The target was large ribosomal subunit protein eL30 from the obscura group.

Target sequence: MDIFNARLAEVINSGEYFVGFNETLKAMRKGMAKLVIIADDTNVGMKADIEKQAKSKKVEVLVFAGTVQELGRACGKSFTVSCMTITDPMAAGIICSLVDGF

Starting antibody Fv, numbered sequentially along each chain: VH: EVQLQQFGAELVKPGASVKISCKASGYTFTKFDIDWVKQSHGKSLEWIGDIDPEDGKTVYNQKFKGKATLTVDKSSSTAYMELRSLTSEDTAIYYCARLELLVPPHWGQGTSVTVSS VL: DIVMTQSPSSLSVSAGEKVTMSCKSSQSFSIIPLFRPPLAWYQQKPGQPPKLLISGASRRQSGVPDRFTGSGSGTDFTLTISSVQAEDLAVYYCQNYRKNRITFGAGTKLELK

Here is the predicted structure of the unmutated complex.
Amino acid sequence: MDIFNARLAEVINSGEYFVGFNETLKAMRKGMAKLVIIADDTNVGMKADIEKQAKSKKVEVLVFAGTVQELGRACGKSFTVSCMTITDPMAAGIICSLVDGF
Amino acid sequence: EVQLQQFGAELVKPGASVKISCKASGYTFTKFDIDWVKQSHGKSLEWIGDIDPEDGKTVYNQKFKGKATLTVDKSSSTAYMELRSLTSEDTAIYYCARLELLVPPHWGQGTSVTVSS
Amino acid sequence: DIVMTQSPSSLSVSAGEKVTMSCKSSQSFSIIPLFRPPLAWYQQKPGQPPKLLISGASRRQSGVPDRFTGSGSGTDFTLTISSVQAEDLAVYYCQNYRKNRITFGAGTKLELK
């Protein structure tokens, strides 16, 4: 719990992430995306587009347990965030390990 | 309105093959993966595999590799599943469903396949 | 493979009663509350396809009454119906949808006394 929160805060402070649907797709196309996080209530069409590209690029997708408003706040933004991508491979790997419970 | 149309029944002999269809309507067919699920009588559900209608790429449950083949026809917005070398263990209802982040809120009505001698 | 174990296999209840049914996975999914576990619940009535009720362990699908509540994490998940109605009589299945390892539980049948 606490170590995962520290890793998300570290990503936000490091600036090694992008927020937004178009920025996430762009980062995946460029091979920069290491982990994608999608808000629980993100539009179904956006979810589908992210899923297909992430599958093609072999990028893990995690569903954040909150709304687009809550994900925006978690990223330190004053606006809604439908999805985001972490570009630091070490941070992405640590987060994925903690989600799997290993 | 999203709809997945399946036909209700197939009676087939052991050793034969059957190809069942799933016609999609009410959305852009190539935008969502199609999932296939088996349900034997009075039993739970088994995931068979999924197919991406845009490029035809498939992922199969290892149990069904060699048994099931998934294809699509983009021009008719139809997904197909072929089951081969049928045995009594293949007697089941087979559903197609449309995936949204790996779960399917939209299901076809199922095709009942009965394998009898 | 990830084994999903449901209990009980059947329940017999009176209308208006609270019902809780269990789903246990052979592997832990997520113990971190920031992310949804890949766990779904389905309702299936005779002669009908499964109906998706809940995804991510606790997110109700659109149109699903709020008397249906999913909860749990790690290996232990529950579906609760706060006040059973006649139309809730069905078999309930849990599903893990962890990528490429999708499996279902054997189901819990809900019957009216």
């Amino acid at each position: 719990m606490d170590i995962f929160n520290a890793r998300l805060a570290e990503v936000i402070n490091s600036g090694e992430y992008f927020v937004g649907f178009n920025e996430t797709l762009k980062a995946m196309r460029k091979g920069m995306a290491k982990l994608v996080i999608i808000a629980d209530d993100t539009n179904v069409g956006m979810k589908a587009d992210i899923e297909k590209q992430a599958k093609s690029k072999k990028v893990e997708v995690l569903v954040f347990a909150g709304t687009v408003q809550e994900l925006g706040r978690a990223c330190g933004k004053s606006f809604t965030v439908s999805c985001m991508t972490i570009t630091d491979p070490m941070a992405a790997g640590i987060i994925c390990s903690l989600v799997d419970g290993f | 309105e999203v709809q997945l149309q399946q036909f209700g029944a197939e009676l087939v002999k052991p050793g034969a093959s059957v190809k069942i269809s799933c016609k999609a309507s009410g959305y852009t067919f190539t935008k969502f993966d199609i999932d296939w699920v088996k349900q034997s009588h009075g039993k739970s559900l088994e995931w068979i595999g999924d197919i991406d209608p845009e490029d035809g790429k498939t992922v199969y449950n290892q149990k069904f590799k060699g048994k099931a083949t998934l294809t699509v026809d983009k021009s008719s917005s139809t997904a197909y599943m072929e089951l081969r070398s049928l045995t009594s263990e293949d007697t089941a209802i087979y559903y197609c469903a449309r995936l949204e982040l790996l779960v399917p809120p939209h299901w076809g009505q199922g095709t009942s396949v009965t394998v009898s001698s | 493979d990830i084994v999903m174990t449901q209990s009980p296999s059947s329940l017999s209840v009176s209308a208006g009663e609270k019902v809780t049914m269990s789903c246990k996975s052979s592997q832990s999914f997520s113990i971190i509350p920031l992310f949804r576990p890949p766990l779904a619940w389905y309702q299936q009535k005779p002669g009908q396809p499964p109906k998706l009720l809940i995804s991510g362990a606790s997110r109700r699908q659109s149109g699903v009454p709020d008397r249906f509540t999913g909860s749990g994490s790690g290996t232990d998940f529950t579906l609760t119906i706060s006040s059973v109605q006649a139309e809730d009589l069905a078999v309930y299945y849990c599903q893990n949808y962890r990528k490429n390892r999708i499996t279902f539980g054997a189901g819990t049948k809900l019957e009216l006394k």

Every structure here, and every gain, loss or lack of effect, was computed rather than measured.

## Variant 1

Light-chain I32G, in CDR-L1, was predicted to weaken binding. The isoleucine had rested against the target's F4 and L98, and the variant could not be placed with confidence. Glycine left no side chain to meet the target and may also have loosened the loop.

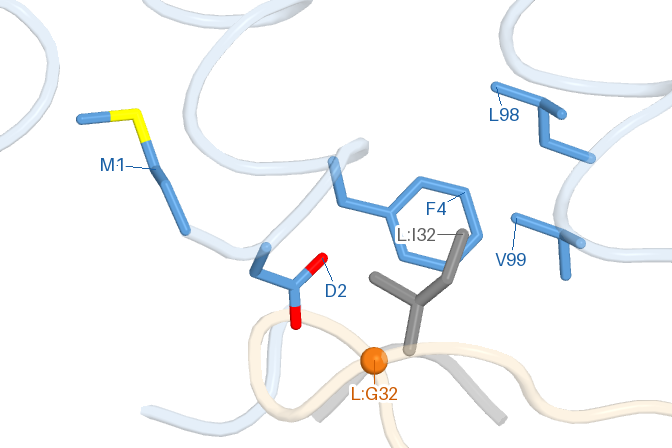
Light-chain I32G near target F4 and L98, with the old side chain gray, the new residue orange and target residues blue. Here and below, any dashes link polar atoms that lie close in one sampled model; only those that persist from model to model count as bonds in the text.

## Variant 2

With heavy-chain F32Y, computed binding went down. This CDR-H1 phenylalanine had lain against the target's V44 and A48. A hydroxyl may have suited that small nonpolar patch poorly, though no reliable pose emerged to support the idea.

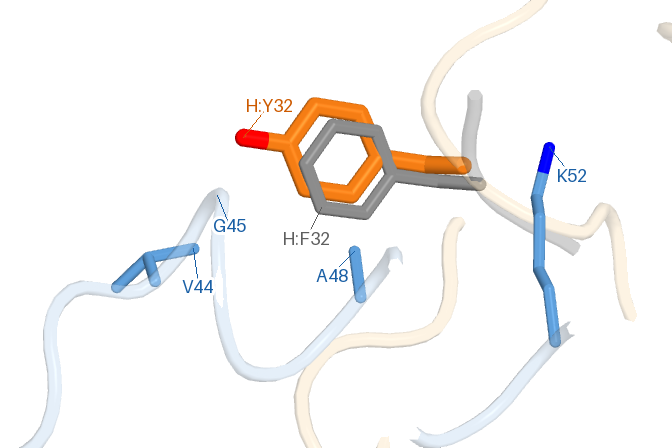
Heavy-chain F32Y beside target V44 and A48.

## Variant 3

Light-chain F29R + S30G ranked lower than the reference, still the starting design. In CDR-L1, F29 had only grazed the target's V99 and D100, and S30 had grazed V99. Such faint contacts did not explain the decline, and the variant's placement was uncertain.

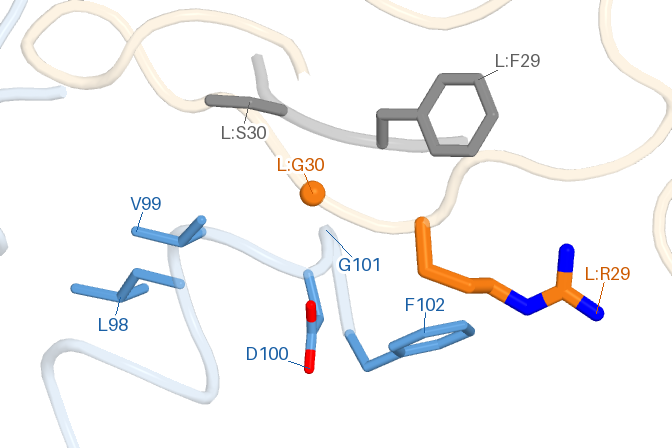
Light-chain F29R + S30G, laid onto the earlier design's pose, near target V99 and D100.

## Variant 4

Heavy-chain E54D + light-chain F35L was predicted to strengthen binding and became the reference. The CDR-H2 acid only brushed target K52 at either length. In CDR-L1, phenylalanine had reached across the target's F4, I37, L62, F64, I95 and V99, whereas leucine settled on F4, L98 and V99.

Nearby, light-chain S30 gained packing on target V99, and light-chain I32 lost it on F4. The smaller hydrophobe may have let the loop sit more comfortably, but neither substitution was tested alone.

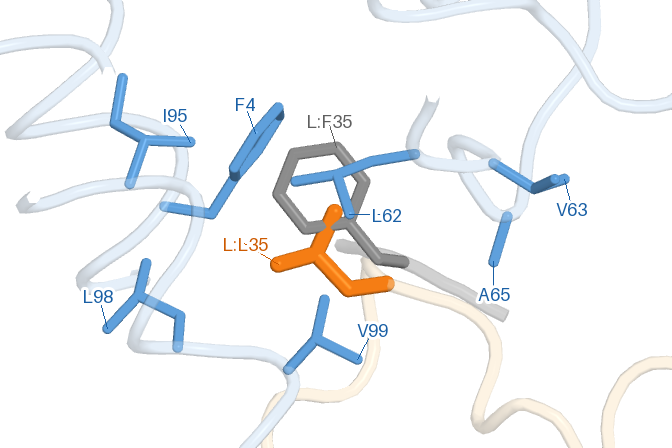
Light-chain F35L among target F4, L62, L98 and V99.

## Variant 5

Heavy-chain L101I + light-chain F29Y was expected to be a weaker binder. In CDR-H3, isoleucine kept the leucine's contact with target K47 and its backbone hydrogen bond to E51, but leaned on E51 in place of I38. The tyrosine, like the phenylalanine, hardly reached the target. Losing nonpolar contact with I38 may have outweighed gains elsewhere, including a salt bridge from light-chain K99 to target D100.

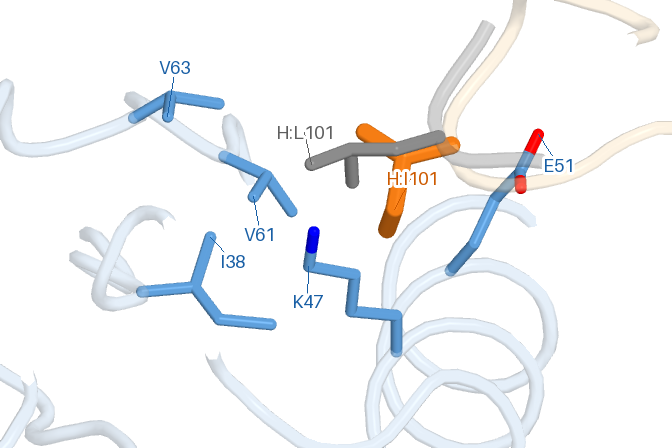
Heavy-chain L101I near target I38, K47 and E51.

## Variant 6

Heavy-chain T30E + light-chain R98N ranked far lower. T30 had made a backbone hydrogen bond to target K52, while R98, in CDR-L3, had formed salt bridges with target E60 and D100. Removing that positive charge was a plausible cause, but the substitutions came together and gave no dependable pose.

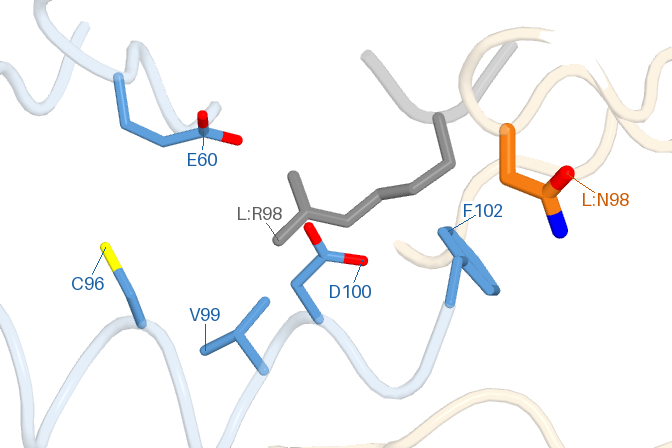
Light-chain R98N near target E60 and D100.

## Variant 7

Light-chain I32Y was predicted to be deleterious. In the reference, isoleucine touched the target's I3 and L98. Tyrosine found no steady partner, and light-chain S30 and L35 both lost their packing against target V99. The ring was probably too bulky for this spot.

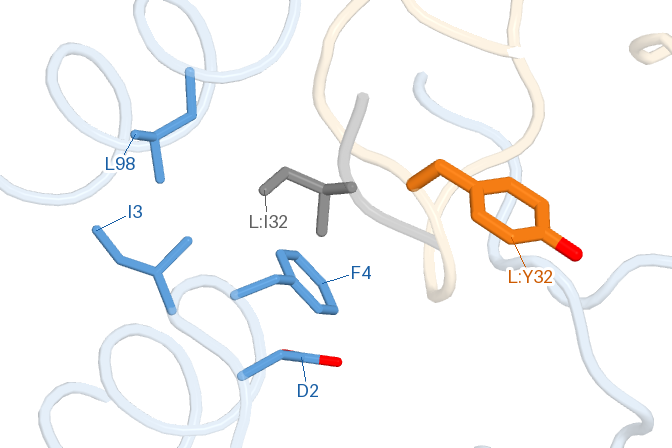
Light-chain I32Y beside target I3, F4 and L98.

## Variant 8

Light-chain S30Y was predicted to be neutral, so the reference stayed. Tyrosine lost the serine's packing on target V99 but kept the hydrogen bond between their backbones. That bond needs no particular side chain, which may be why it survived.

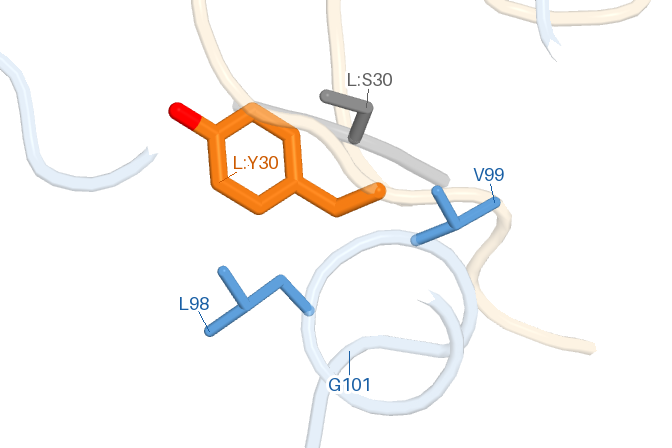
Light-chain S30Y near target L98, V99 and G101.

## Variant 9

Computed binding went down sharply with heavy-chain F32W. Tryptophan met the same target residues as phenylalanine, V44 and A48, so the contacts alone did not account for the drop. Together with the tyrosine result, it suggested a site with little tolerance for a larger or more polar ring.

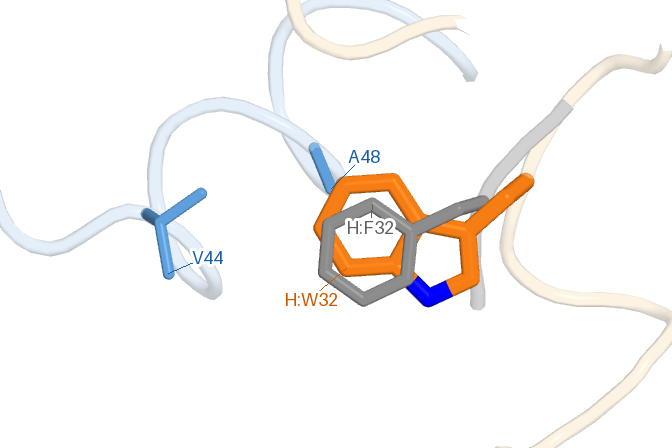
Heavy-chain F32W against target V44 and A48.

## Variant 10

Light-chain Q27R ranked about level with the reference and was not kept. Glutamine had skimmed target D100, and arginine skimmed F102. This CDR-L1 position seemed too peripheral for the added charge to matter.

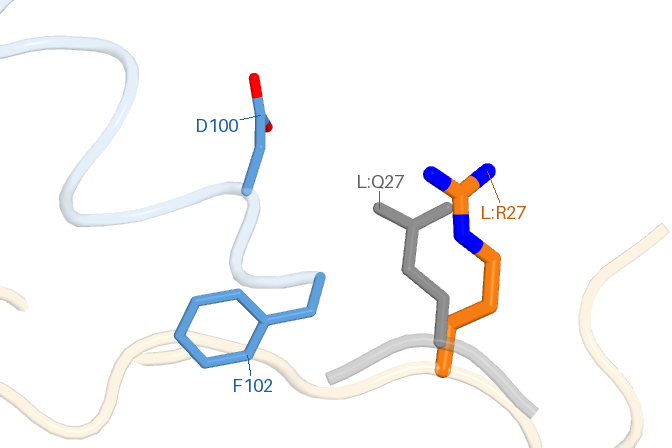
Light-chain Q27R near target D100 and F102.

## Variant 11

Light-chain L35Y + R36N was expected to be a much weaker binder. L35 had covered the target's F4, L98 and V99. R36 had formed a salt bridge with target D40, lain along V63 and A65, and bonded backbone to backbone with V63. The variant had no trustworthy pose, and either the polar ring on a greasy patch or the lost charge could have been responsible.

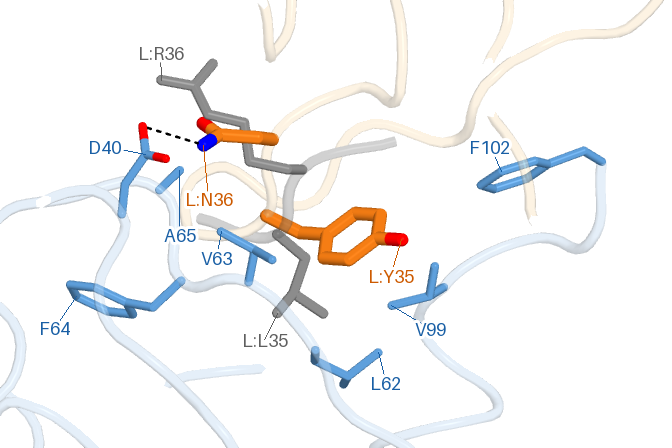
Light-chain L35Y + R36N near target D40, V63, A65 and V99.

## Variant 12

Light-chain S30H ranked lower. Histidine preserved both the packing and the backbone hydrogen bond with target V99, and it added contact with L98. These contacts left the decline unexplained: touching more of the target did not ensure a better prediction.

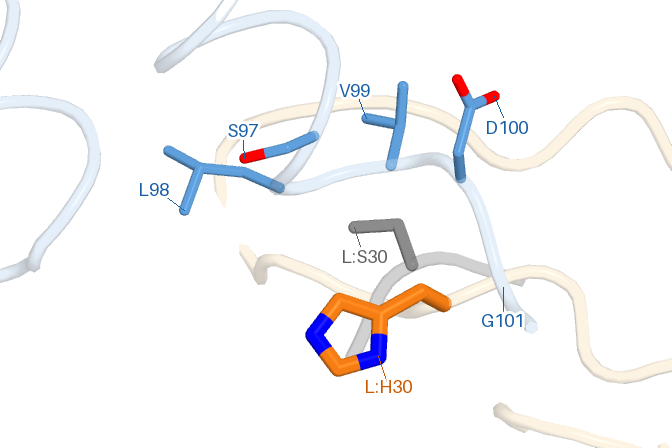
Light-chain S30H beside target L98 and V99.

## Variant 13

Heavy-chain D52N + L101N was predicted to weaken binding. In CDR-H2, the salt bridge to target K52 became a hydrogen bond. In CDR-H3, asparagine still met target K47 and E51 but lost I38, as isoleucine had. The missing charge, the missing hydrophobe or both may have mattered.

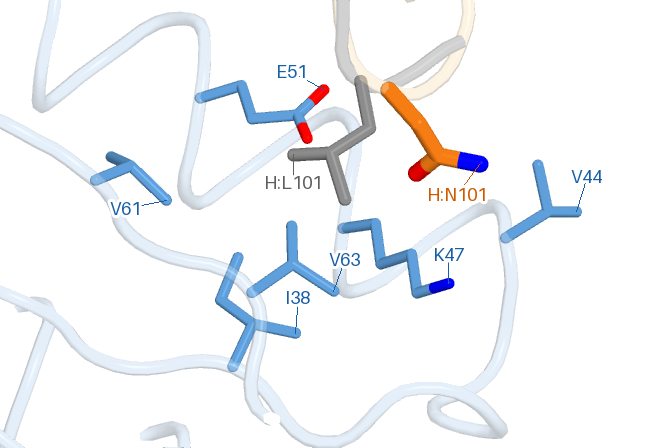
Heavy-chain L101N near target I38, K47 and E51.

## Variant 14

With light-chain I32N + K99R, computed binding went up greatly, and this variant became the reference. Asparagine exchanged packing on the target's I3 and L98 for a hydrogen bond to D2, engaging a polar partner with a compact side chain. In CDR-L3, lysine had scarcely reached target E60, whereas arginine formed a salt bridge with E51 and a hydrogen bond to the backbone of V59.

The heavy chain adjusted too: its V59 gained contact with target K55, while its L101 and L102 lost their backbone bonds to target E51. The new polar contacts plausibly drove the gain, although the credit could not be divided between the substitutions.

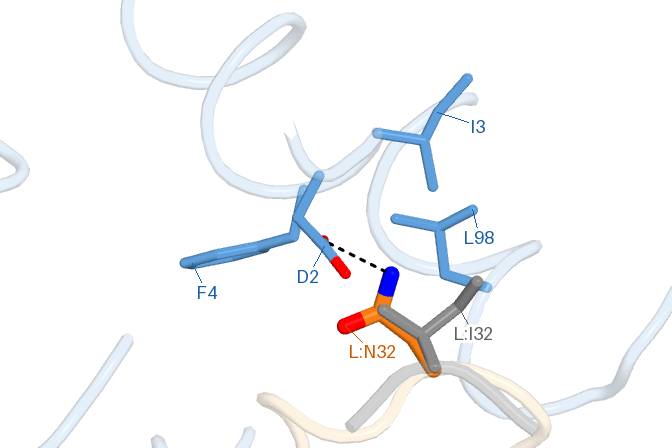
Light-chain I32N near target D2, I3 and L98.

## Variant 15

Heavy-chain E100S was predicted to be beneficial and was carried forward. The CDR-H3 glutamate had rested on target V44, while serine hydrogen-bonded to E51. Heavy-chain L101 regained its backbone bond to that glutamate and L102 reached target I38, although heavy-chain F32 lost target V44. A small, uncharged donor probably made a better neighbour for E51 than another acid did.

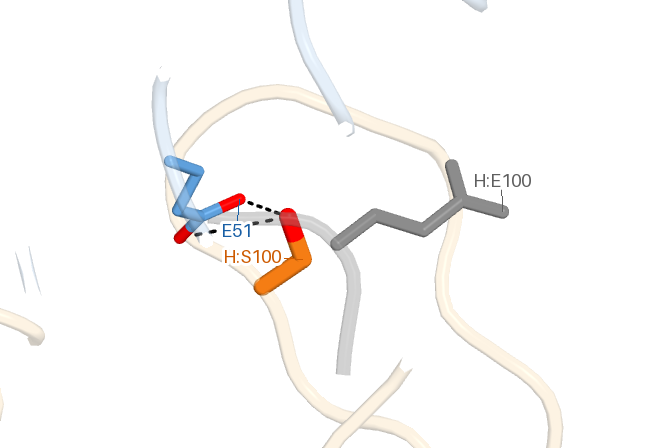
Heavy-chain E100S beside target E51, with the old binder laid onto the new pose.

## Variant 16

Heavy-chain V103S + light-chain S30E ranked lower than the new reference. The CDR-H3 valine had nestled against the target's V44, K47 and A48, whereas serine only brushed A48 and E51. The light-chain glutamate kept the backbone bond to target V99. Lost packing on the helix seemed the likelier cause, though the added charge could have contributed.

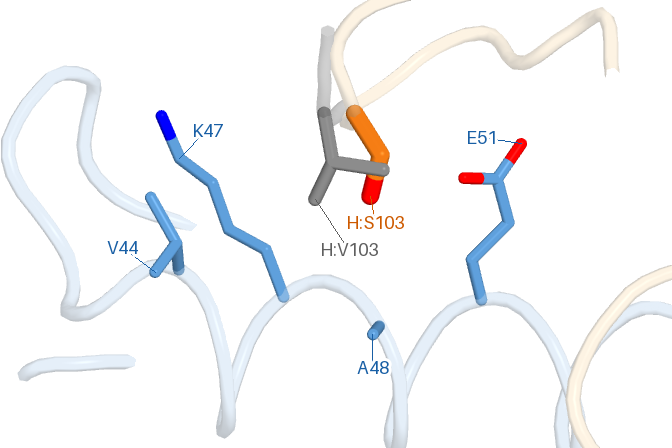
Heavy-chain V103S near target V44, K47 and A48.

## Variant 17

Light-chain L35F + Y97T was predicted to be strongly deleterious. The restored phenylalanine kept leucine's contacts with target F4, L62 and V99 and added I37, V63 and F64. In CDR-L3, threonine lost the tyrosine's glancing contact with target E51 and K55.

Meanwhile, light-chain S30, I31 and N32 lost their hydrogen bonds to target V99, L98 and D2, respectively, and the loop made new ones to D100. The larger ring may have displaced CDR-L1, but its effect was not isolated.

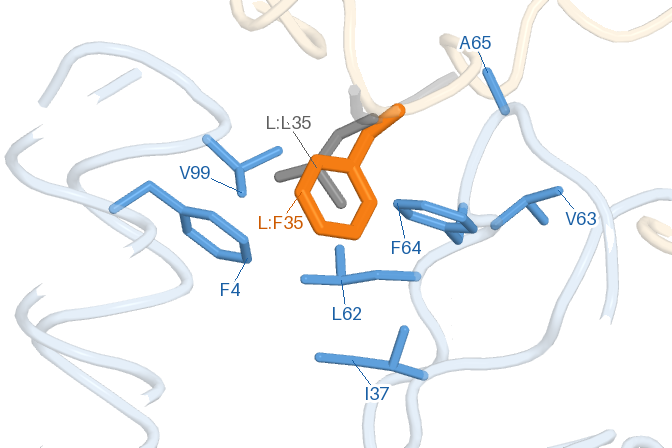
Light-chain L35F among target F4, I37, L62, F64 and V99.

## What the predictions favored

The best design was variant 15, expected to be a far stronger binder than the start. It carried heavy-chain E54D + E100S and light-chain I32N + F35L + K99R.

Final sequence: VH: EVQLQQFGAELVKPGASVKISCKASGYTFTKFDIDWVKQSHGKSLEWIGDIDPDDGKTVYNQKFKGKATLTVDKSSSTAYMELRSLTSEDTAIYYCARLSLLVPPHWGQGTSVTVSS VL: DIVMTQSPSSLSVSAGEKVTMSCKSSQSFSINPLLRPPLAWYQQKPGQPPKLLISGASRRQSGVPDRFTGSGSGTDFTLTISSVQAEDLAVYYCQNYRRNRITFGAGTKLELK

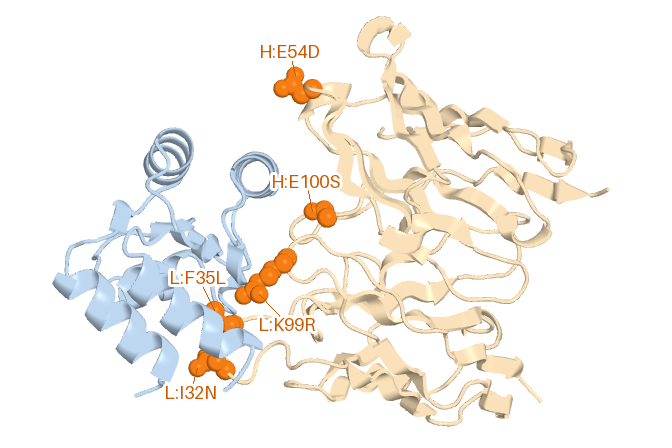
The final complex, with the target pale blue, the binder pale orange and side chains that differ from the start as orange spheres.

Along the target helix from V44 to K55, the predictions favored complementary charges and closely fitting hydrophobes. Heavy-chain D33, D50 and D52 met the target's K52 and K55 between them, and heavy-chain K31 paired with D49. Heavy-chain F32, L102 and V103 supplied nonpolar packing, with leucine retained at 101 and a small hydrogen-bond donor at 100 facing target E51.

In the light chain, they favored leucines at 34 and 35 on the hydrophobic patch around target F4, a compact polar residue at 32 facing D2, and a CDR-L1 backbone able to bond with target V63, A65, L98 and V99. Arginines answered the target's acids: light-chain R36 and R59 met D40, while R98 and, in the final model, R99 met E60 and D100.

The clearest things to avoid were larger rings at heavy-chain 32, glycine or tyrosine at light-chain 32, and histidine at light-chain 30. Paired substitutions also argued, less directly, against aromatics at light-chain 35, polar replacements for the CDR-H3 hydrophobes, and neutralizing residues that formed salt bridges.